Target, a TrmB family transcriptional regulator from Salinigranum (possibly a single domain): MTQLAAPTTQSTTVDPLPSAIDSASAKLVYLYLDTVGPTTITELSAALDMRMLGLYSVLDTLASDGLVDSEGETYFLA

Starting antibody Fv, with heavy (HC) and light (LC) chains each numbered sequentially: VH: QVQLKQSGPGLVQPGGSLSITCTVSGFSLTSYDVHWVRQSPGKGLEWLGVIQSDGSTDYNTPFTSRLSINKDNSKSQVFFKMNSLQSNDTAIYYCARSKSGDRRAFEYWGQGTLVTVSA VL: DIQMTQSPVILSVSPGERVSFSCRASQSVKYVLHWYQQRTNGSPRLLIKYAIILHSGIPSRFSGSGSGTDFTLSINSVESEDIADYYCQQSYSSIKTFGAGTKLELK

Computed backbone of the complex, before any changes:
């Protein structure tokens, strides 16, 4: 599993992750959407090297917490 | 089908009050937010405030002392009231629906209500 | 408040041309930027939400791009029904703000 949550050594303007997010996969998906913006499920899978089934599970969790929404196959922070 | 229908145009004396009713159909006021936006020659489109699905309100800073938004969920009506109108309050006033929550777009709009404040 | 600056004030085009509308925010709104169309005597109509997402029922000739402070609405082949005013609006802040608009007209 690739970990991208670690901050860089240079100045960044990334909002703190919500405390409700408690898995590394969920944090990675959340950070990606926060940084990149609206992203399709296939783009997320390719960019994060995550299998679709696992990605859907993560997105469902984030959506149930009110952190993510979707339009068609495109996901974005709520 | 989703509709927002607003009460008709108003003529208001300086210092007077404005009341607009937005009657909605095709959705429940307990599930969506209703925003108020006005459009004037001087300031263009200007967000005034929102009444959220749970009934809480938030108002744009210049209007907090003279704006009140209320609703009756069972009648599918949202009530906009603004006091102390002056000539620069002449505008078209809109109600608009968004999904519940912050950061939402305004997906459906009423037809607008022309309000003229005579000098 | 976050100020939204649209340019140019007026775009004059012939049918079939590609056009782009610029919207700039005074501070980052990330991707929480929406575009509306308003025809003469009409109410605003949502076109694009969250910078890039085409709203249901909007023709595919409309598209949006950008993030942060710089945003673009594009029409890849203008049709006569597209003659209208176009507004950007940020919802990133609790206080929502609109640009002053760009008018699209025929040459």
């Amino acid at each position: 599993m690739t970990q991208l949550a670690a901050p860089t050594t240079q100045s960044t303007t990334v909002d703190p992750l919500p405390s409700a997010i408690d898995s590394a996969s969920a944090k990675l998906v959340y950070l990606y959407l926060d940084t990149v913006g609206p992203t399709t499920i296939t783009e997320l899978s390719a960019a994060l090297d995550m299998r679709m089934l696992g990605l859907y599970s993560v997105l469902d969790t984030l959506a149930s917490d009110g952190l993510v929404d979707s339009e068609g196959e495109t996901y974005f922070l709520a | 089908q989703v509709q927002l229908k607003q009460s008709g145009p108003g003529l208001v004396q300086p210092g007077g009050s404005l009341s607009i009713t937005c009657t909605v159909s095709g959705f429940s006021l307990t599930s969506y937010d209703v925003h108020w936006v006005r459009q004037s020659p001087g300031k263009g489109l200007e967000w005034l405030g929102v009444i959220q699905s749970d009934g809480s309100t938030d108002y744009n800073t210049p209007f907090t002392s003279r704006l009140s938004i209320n609703k009756d969920n069972s009648k599918s009506q949202v009530f906009f009231k603004m006091n102390s109108l002056q000539s620069n309050d002449t505008a078209i006033y809109y109600c608009a629906r968004s999904k519940s929550g912050d950061r939402r777009a305004f997906e459906y709009w009423g037809q607008g209500t022309l309000v003229t404040v005579s000098a | 408040d976050i100020q939204m600056t649209q340019s140019p004030v007026i775009l004059s085009v012939s049918p079939g041309e590609r056009v782009s509308f610029s919207c700039r925010a005074s501070q980052s709104v990330k991707y929480v930027l929406h575009w509306y169309q308003q025809r003469t005597n009409g109410s605003p109509r949502l076109l694009i939400k969250y910078a890039i997402i085409l709203h249901s029922g909007i023709p595919s000739r409309f598209s949006g791009s950008g993030s942060g402070t710089d945003f673009t609405l594009s029409i890849n082949s203008v049709e006569s029904e597209d003659i209208a005013d176009y507004y950007c609006q940020q919802s990133y802040s609790s206080i929502k703000t609109f640009g002053a608009g760009t008018k699209l007209e025929l040459k």

All structures and binding outcomes here come from prediction, not measurement.

## Mutant 1: LC 53 and 92

The first replacements are LC Ile53Asn/Tyr92Gln. LC Ile53, in CDR-L2, rests against the target's Pro38, Glu71 and Phe76, while LC Tyr92 only grazes its Asp15. Introduced into the parent sequence, here the starting design, the pair produces a predicted loss in binding.

The mutant cannot be placed reliably on the target. Polar asparagine plausibly suits the proline and phenylalanine rings less well than isoleucine does, though either replacement could be responsible.

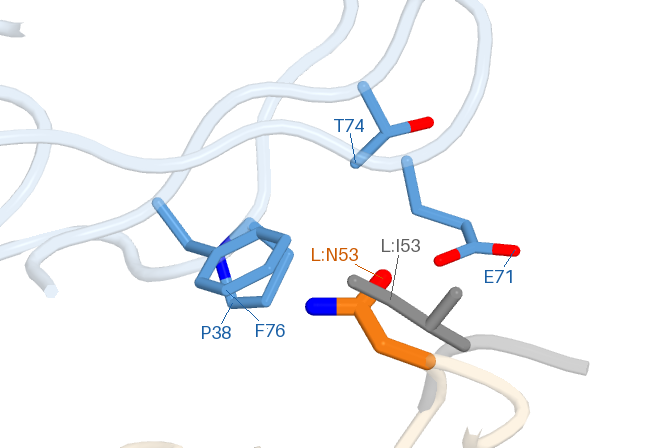
LC Ile53Asn beside target Pro38, Glu71, Thr74 and Phe76, with the old side chain gray, the new one orange and target residues blue. Here and below, any dashes link polar atoms that lie close in one sampled model; the discussion ignores those that don't recur across predictions.

## Mutant 2: HC 100 and 104

HC Ser100Ala/Arg104Gln alters CDR-H3, where Ser100 has no lasting target contact and Arg104 forms a salt bridge with target Asp69. Given these replacements, predicted binding drops, and the parent sequence stays.

No dependable complex emerges. The pair removes a positive charge and a hydroxyl that might support the loop, but their effects cannot be separated.

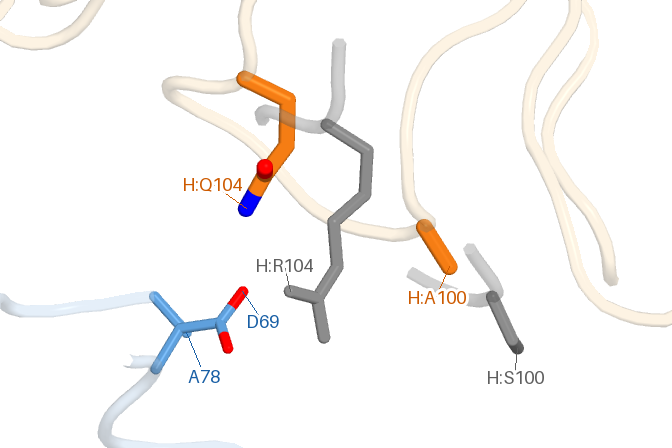
HC Ser100Ala/Arg104Gln with target Asp69 and Ala78.

## Mutant 3: LC 30, 31 and 50

The replacements are LC Lys30Arg/Tyr31Ile/Tyr50Ser. In CDR-L1, Lys30 makes salt bridges to target Asp15 and Asp34, and Tyr31 hydrogen-bonds to the backbone of target Leu33 while lying against Asp34, Gly37, Pro38 and Leu77. LC Tyr50 leans on target Phe76. On this prediction, the trio would make binding weaker, so it is discarded.

The binding geometry is uncertain. Arginine preserves the charge, which makes the loss of two aromatic rings the likelier cause.

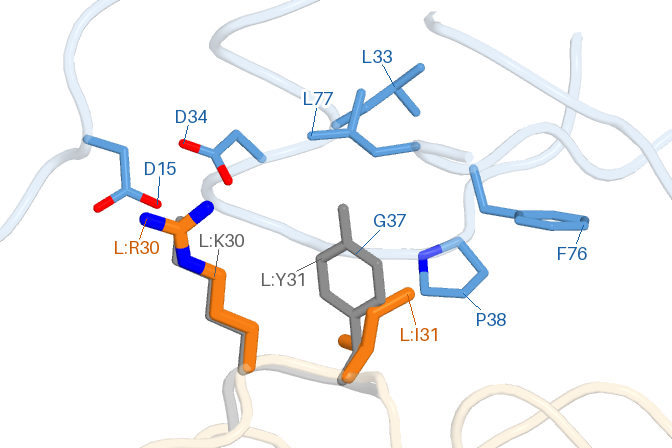
LC Lys30Arg/Tyr31Ile laid onto the parent's pose, near target Asp15, Leu33, Asp34, Gly37 and Pro38.

## Mutant 4: LC 31 and 52

LC Tyr31Lys/Ile52Val changes two residues that touch target Pro38, the tyrosine also bonding to the target backbone. Following these replacements, predicted binding is reduced, and neither is kept.

Again no trustworthy arrangement is found. Flexible lysine probably cannot cover the target's Gly37 and Pro38 as a flat ring does, and the shorter valine may reach less of the proline.

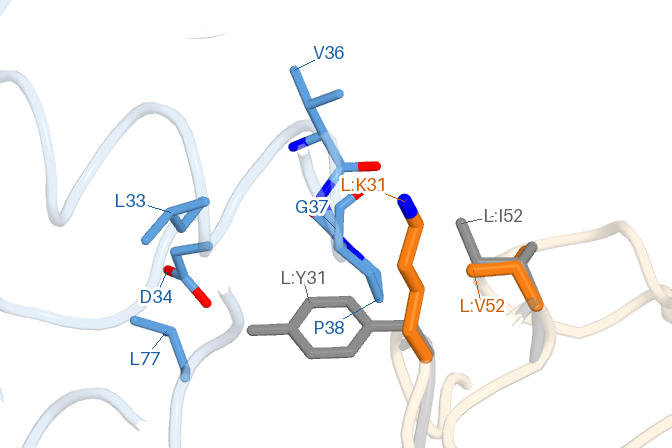
LC Tyr31Lys/Ile52Val laid onto the parent's pose, near target Leu33, Asp34, Gly37 and Pro38.

## Mutant 5: HC 99 and LC 92

HC Lys99Asn and LC Tyr92Arg replace residues that brush target Asp69 and Asp15, respectively. With both in place, the binder appears to match the parent sequence in predicted binding, and the parent is retained.

The old contacts are marginal, so perhaps little is lost. However, the mutant's position on the target is unresolved, leaving no evidence that the arginine pairs with the aspartate.

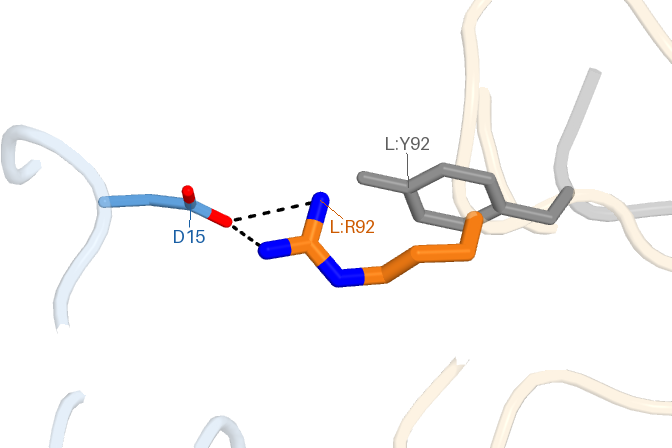
LC Tyr92Arg near target Asp15.

## Mutant 6: LC 31 and 50

LC Tyr31Trp/Tyr50Trp enlarges the rings that meet the target's Leu33 to Pro38 stretch and its Phe76. Versus the parent sequence, this mutant is predicted to be an about equally good binder, and it is not adopted.

LC Trp31 covers target Asp34, Val36, Gly37 and Pro38 without the backbone hydrogen bond, and LC Trp50 still meets Phe76. Both sites seem to accept a larger ring, with no evident net benefit.

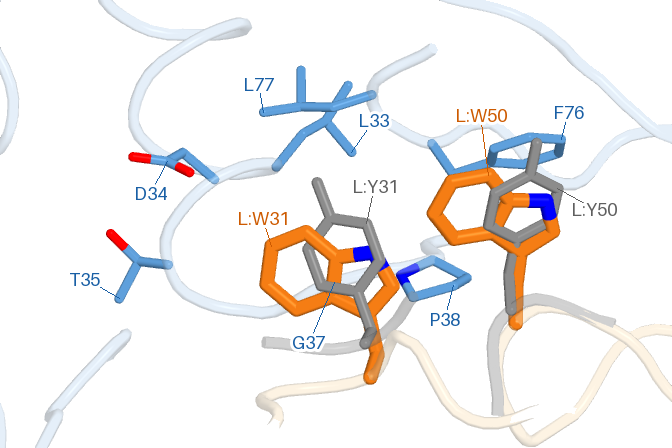
LC Tyr31Trp/Tyr50Trp with target Leu33, Asp34, Gly37, Pro38, Phe76 and Leu77.

## Mutant 7: HC 33 and 104, LC 31

HC Asp33Asn/Arg104Gln accompanies LC Tyr31His. HC Asp33, in CDR-H1, makes no regular target contact, HC Arg104 pairs with target Asp69, and LC Tyr31 bonds to the backbone of target Leu33. Introduced into the parent sequence, the three produce a predicted gain in binding, and this mutant becomes the parent.

LC His31 hydrogen-bonds to the backbone of target Val36 and Gly37 and nestles against both and Pro38. HC Gln104 holds target Asp69 through a hydrogen bond, while HC Asn33 stays clear. In addition, HC Arg103 now touches target Leu77, and LC Tyr50 bonds to that leucine's backbone.

The smaller polar ring may let the binder settle more closely, and removing an aspartate could help against an acidic target. No single replacement earns the credit, but losing HC Arg104, as in mutant 2, is evidently tolerable in this combination.

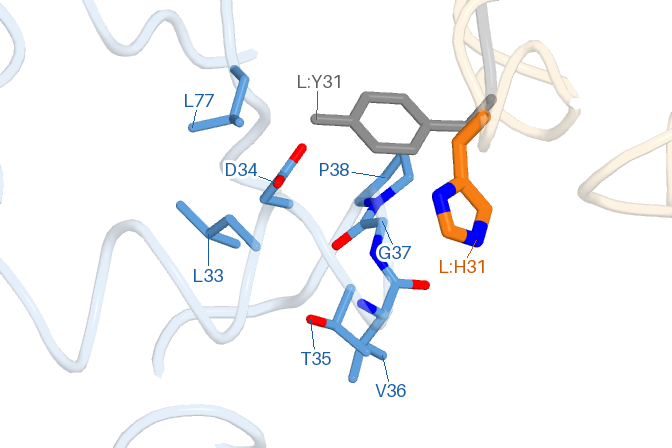
LC Tyr31His with target Leu33 to Pro38 and Leu77.

## Mutant 8: HC 52 and LC 31

HC Gln52Trp changes a CDR-H2 residue with no persistent contact, and LC His31Tyr reverts the ring bonded to target Val36 and Gly37. Given this pair, predicted binding stays about level, so the parent sequence stands.

HC Trp52 does not engage the target, and LC Tyr31 regains its bond to the target's Leu33 backbone. Either ring seems workable, suggesting that histidine alone does not explain mutant 7.

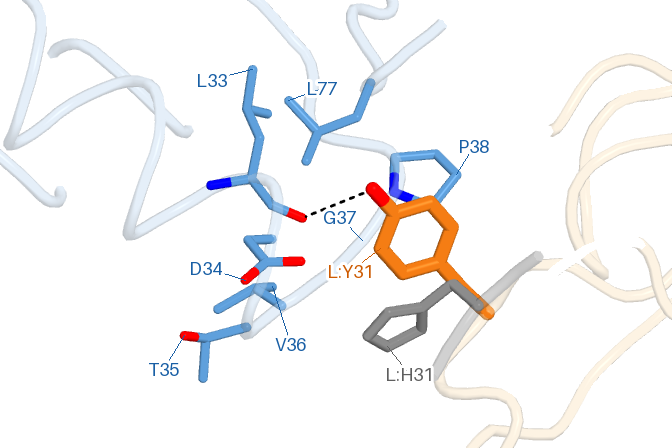
LC His31Tyr with target Leu33 to Pro38 and Leu77.

## Mutant 9: HC 103 and 104, LC 50

HC Arg103Tyr/Gln104Ala is combined with LC Tyr50Val. In the parent sequence, HC Arg103 forms salt bridges with target Asp15 and Asp34 and touches Leu77 and Ala78. HC Gln104 bonds to target Asp69, and LC Tyr50 meets target Phe76 and the Leu77 backbone. On this prediction, the replacements would make binding weaker, and they are dropped.

HC Tyr103 keeps the nonpolar contacts and adds a backbone bond to target Ala78, but loses the salt bridges. HC Ala104 merely skims Ala78, and LC Val50 touches target Pro38 and Phe76 without bonding to Leu77. The lost polar links probably matter, as may repulsion between HC Glu107 and target Asp69, now close together.

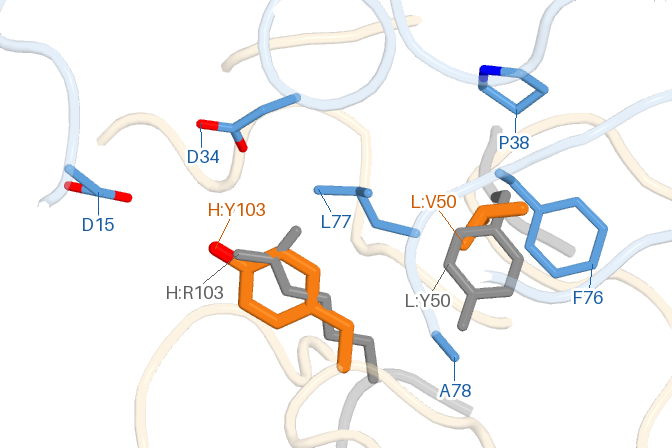
HC Arg103Tyr and LC Tyr50Val with target Asp15, Asp34, Pro38, Phe76, Leu77 and Ala78.

## Mutant 10: HC 103 and LC 53

HC Arg103Lys replaces the arginine paired with target Asp15 and Asp34. LC Ile53Glu replaces the isoleucine seated against target Pro38, Glu71, Thr74 and Phe76. Following these replacements, predicted binding is sharply reduced, and the parent sequence remains.

No credible docked structure results. Lysine retains the charge, whereas glutamate would put a negative charge on a largely nonpolar patch beside target Glu71. That makes glutamate the stronger suspect, although lysine may contribute.

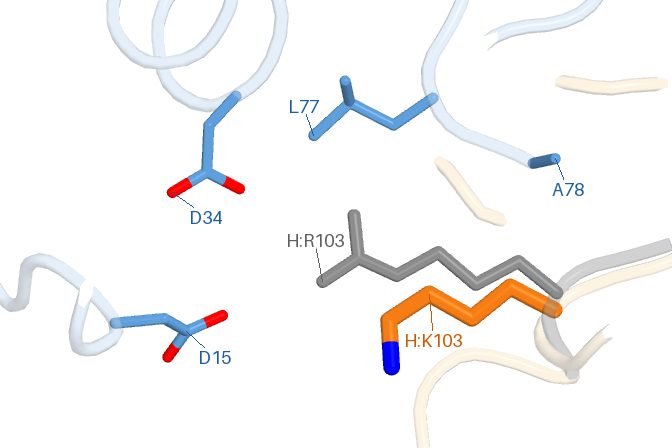
HC Arg103Lys laid onto the parent's pose, with target Asp15, Asp34, Leu77 and Ala78.

## Mutant 11: LC 49 and 50

LC Lys49Phe/Tyr50Leu replaces a framework lysine paired with target Glu71 and the tyrosine contacting target Phe76 and Leu77. With these in place, the binder is predicted to underperform the parent sequence and is set aside.

Both new side chains touch target Phe76, and the leucine also reaches Pro38, but the salt bridge and backbone bond disappear. HC Arg103 lets go of target Leu77 and Ala78, and HC Gln104 of Asp69. Nonpolar contact seems a poor substitute for bonds that may also align the heavy chain.

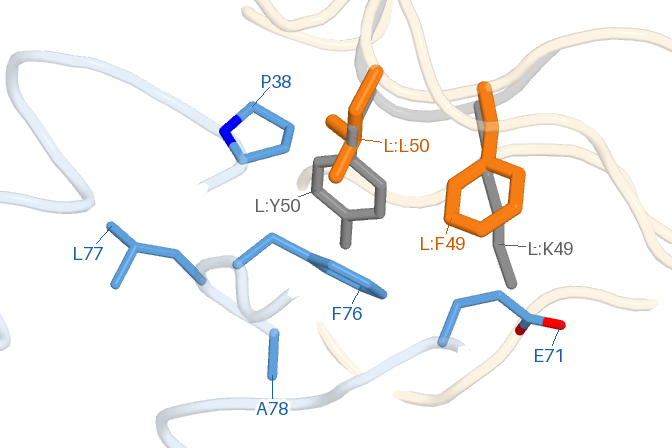
LC Lys49Phe/Tyr50Leu with target Pro38, Glu71, Phe76, Leu77 and Ala78.

## Mutant 12: HC 102 and LC 91

HC Asp102Pro and LC Ser91Gly alter the two CDR3 loops. The aspartate scarcely reaches target Ala78, and the serine has no stable contact. Versus the parent sequence, this mutant is predicted to be the stronger binder, and it takes over as parent.

Contacts are essentially unchanged and do not explain the gain. Proline may stiffen CDR-H3 while removing a negative charge near an acidic surface, but the glycine could also matter.

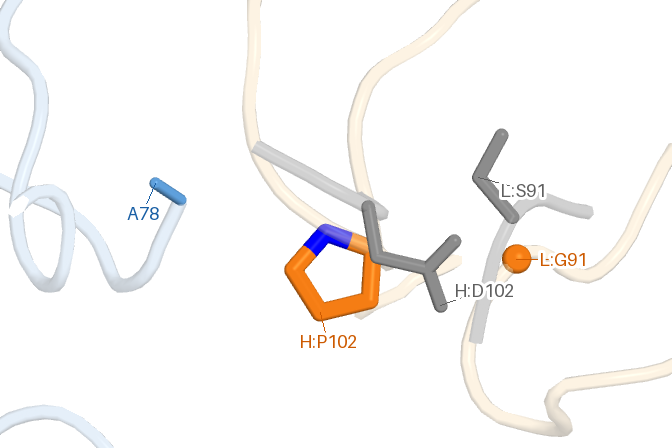
HC Asp102Pro and LC Ser91Gly with target Ala78.

## Mutant 13: HC 53 and 107

HC Ser53Ala/Glu107Asp changes CDR-H2 and CDR-H3 residues that lack consistent target contacts. Introduced into the parent sequence, the pair produces a predicted gain in binding and is carried forward.

Neither new residue engages the target, but HC Arg103 gains a hydrogen bond to the target's Ala78 backbone and LC Tyr50 now lies against Leu77. The effect is probably indirect, perhaps an adjustment of loop shape.

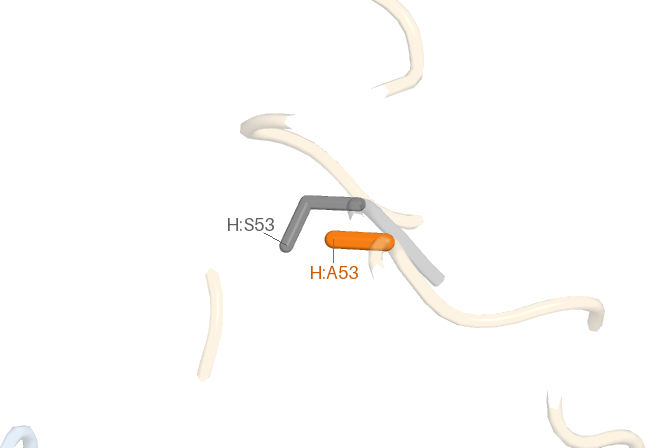
HC Ser53Ala, with no target residue close enough to draw.

## Mutant 14: HC 104 and LC 50

The replacements are HC Gln104Trp and LC Tyr50Val. The glutamine bonds to target Asp69 and touches Ala78, while the tyrosine covers target Pro38, Phe76 and Leu77 and bonds to the Leu77 backbone. Given this pair, predicted binding drops steeply, and the parent sequence is kept.

HC Trp104 finds no lasting contact, and LC Val50 retains only target Pro38 and Phe76. HC Arg103 picks up a salt bridge to target Asp34, but this apparently cannot offset the lost hydrogen bonds at Asp69 and Leu77.

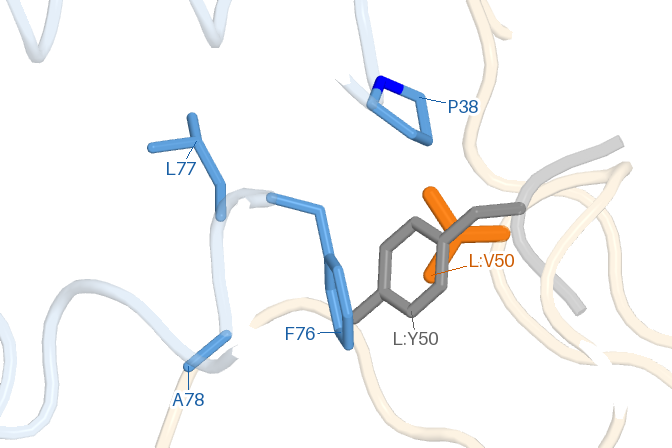
LC Tyr50Val with target Pro38, Phe76, Leu77 and Ala78.

## Mutant 15: HC 103 and LC 53

HC Arg103Val replaces a residue that now touches target Leu77 and Ala78 and bonds to the latter's backbone. LC Ile53Pro replaces the isoleucine against target Pro38, Glu71, Thr74 and Phe76. On this prediction, the pair would make binding much weaker, so it is rejected.

HC Val103 still meets both residues, bonding through its own backbone, but LC Pro53 loses target Glu71 and Thr74. Although LC Lys49 gains a salt bridge to target Asp69, HC Gln104 and LC Tyr50 lose their hydrogen bonds. The shorter side chains may shift the whole interface, and proline could distort CDR-L2.

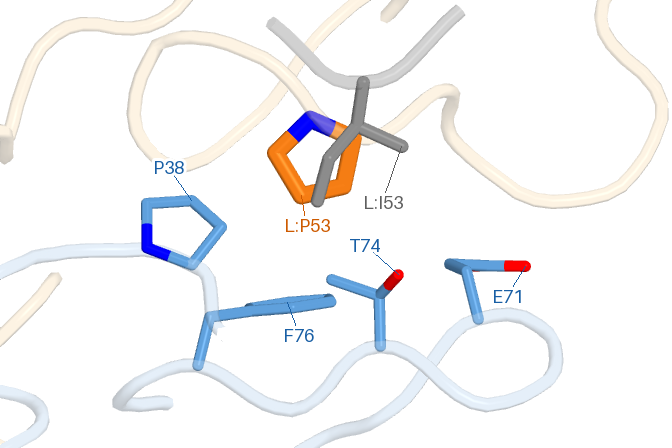
LC Ile53Pro with target Pro38, Glu71, Thr74 and Phe76.

## Mutant 16: LC 51 and 55

LC Ala51Val/His55Arg changes two CDR-L2 residues with no sustained target contact. Following these replacements, predicted binding is enhanced, and both are kept.

Neither new side chain engages the target, so direct contacts offer no explanation. Valine may brace the loop, and arginine may add long-range attraction to the acidic surface.

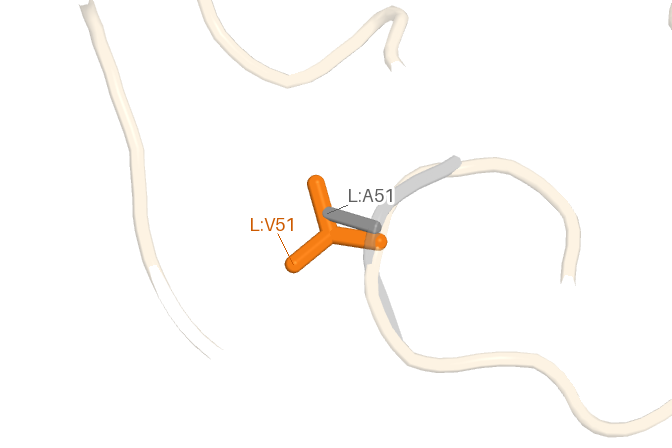
LC Ala51Val, with no target residue close enough to draw.

## The resulting design and the target's preferences

Mutant 16 is the best design overall, with a confidently modelled interface and far better predicted binding than the start. It carries HC Asp33Asn/Ser53Ala/Asp102Pro/Arg104Gln/Glu107Asp and LC Tyr31His/Ala51Val/His55Arg/Ser91Gly.

Final sequence: VH: QVQLKQSGPGLVQPGGSLSITCTVSGFSLTSYNVHWVRQSPGKGLEWLGVIQADGSTDYNTPFTSRLSINKDNSKSQVFFKMNSLQSNDTAIYYCARSKSGPRQAFDYWGQGTLVTVSA VL: DIQMTQSPVILSVSPGERVSFSCRASQSVKHVLHWYQQRTNGSPRLLIKYVIILRSGIPSRFSGSGSGTDFTLSINSVESEDIADYYCQQGYSSIKTFGAGTKLELK

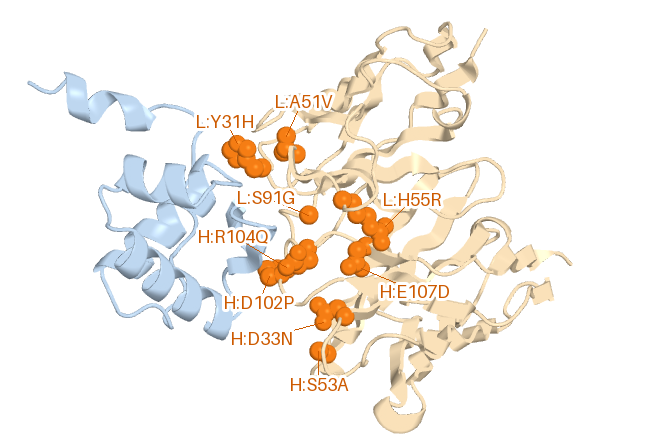
The final complex, with the target pale blue, the binder pale orange and side chains that differ from the start as orange spheres.

The predictions favor rings and nonpolar side chains over the target's Pro38, Phe76 and Leu77. LC 31 suits histidine or tyrosine, which can bond to exposed target backbone, and LC 50 suits tyrosine for the same reason, though tryptophan is tolerated at both. Isoleucines at LC 52 and 53 complete this patch, and HC Arg103 holds target Leu77 and Ala78.

Around the patch, the predictions favor positive charges and hydrogen-bond donors facing the target's acids. LC Lys30 pairs with Asp15 and Asp34, LC Lys49 with Glu71, and HC Lys99 with Asp69 and Glu71. HC Gln104 bonds to Asp69 and LC Tyr92 to Asp15. Loop positions outside direct contact also repay attention, especially through replacements that make the binder less negative.

Since every mutant combines replacements, the warnings are inferences. The predictions argue against nonaromatic residues at LC 31 or 50, polar residues or proline at LC 53, replacing HC Arg103, and giving up the polar bonds of LC 49 or HC 104 for nonpolar side chains.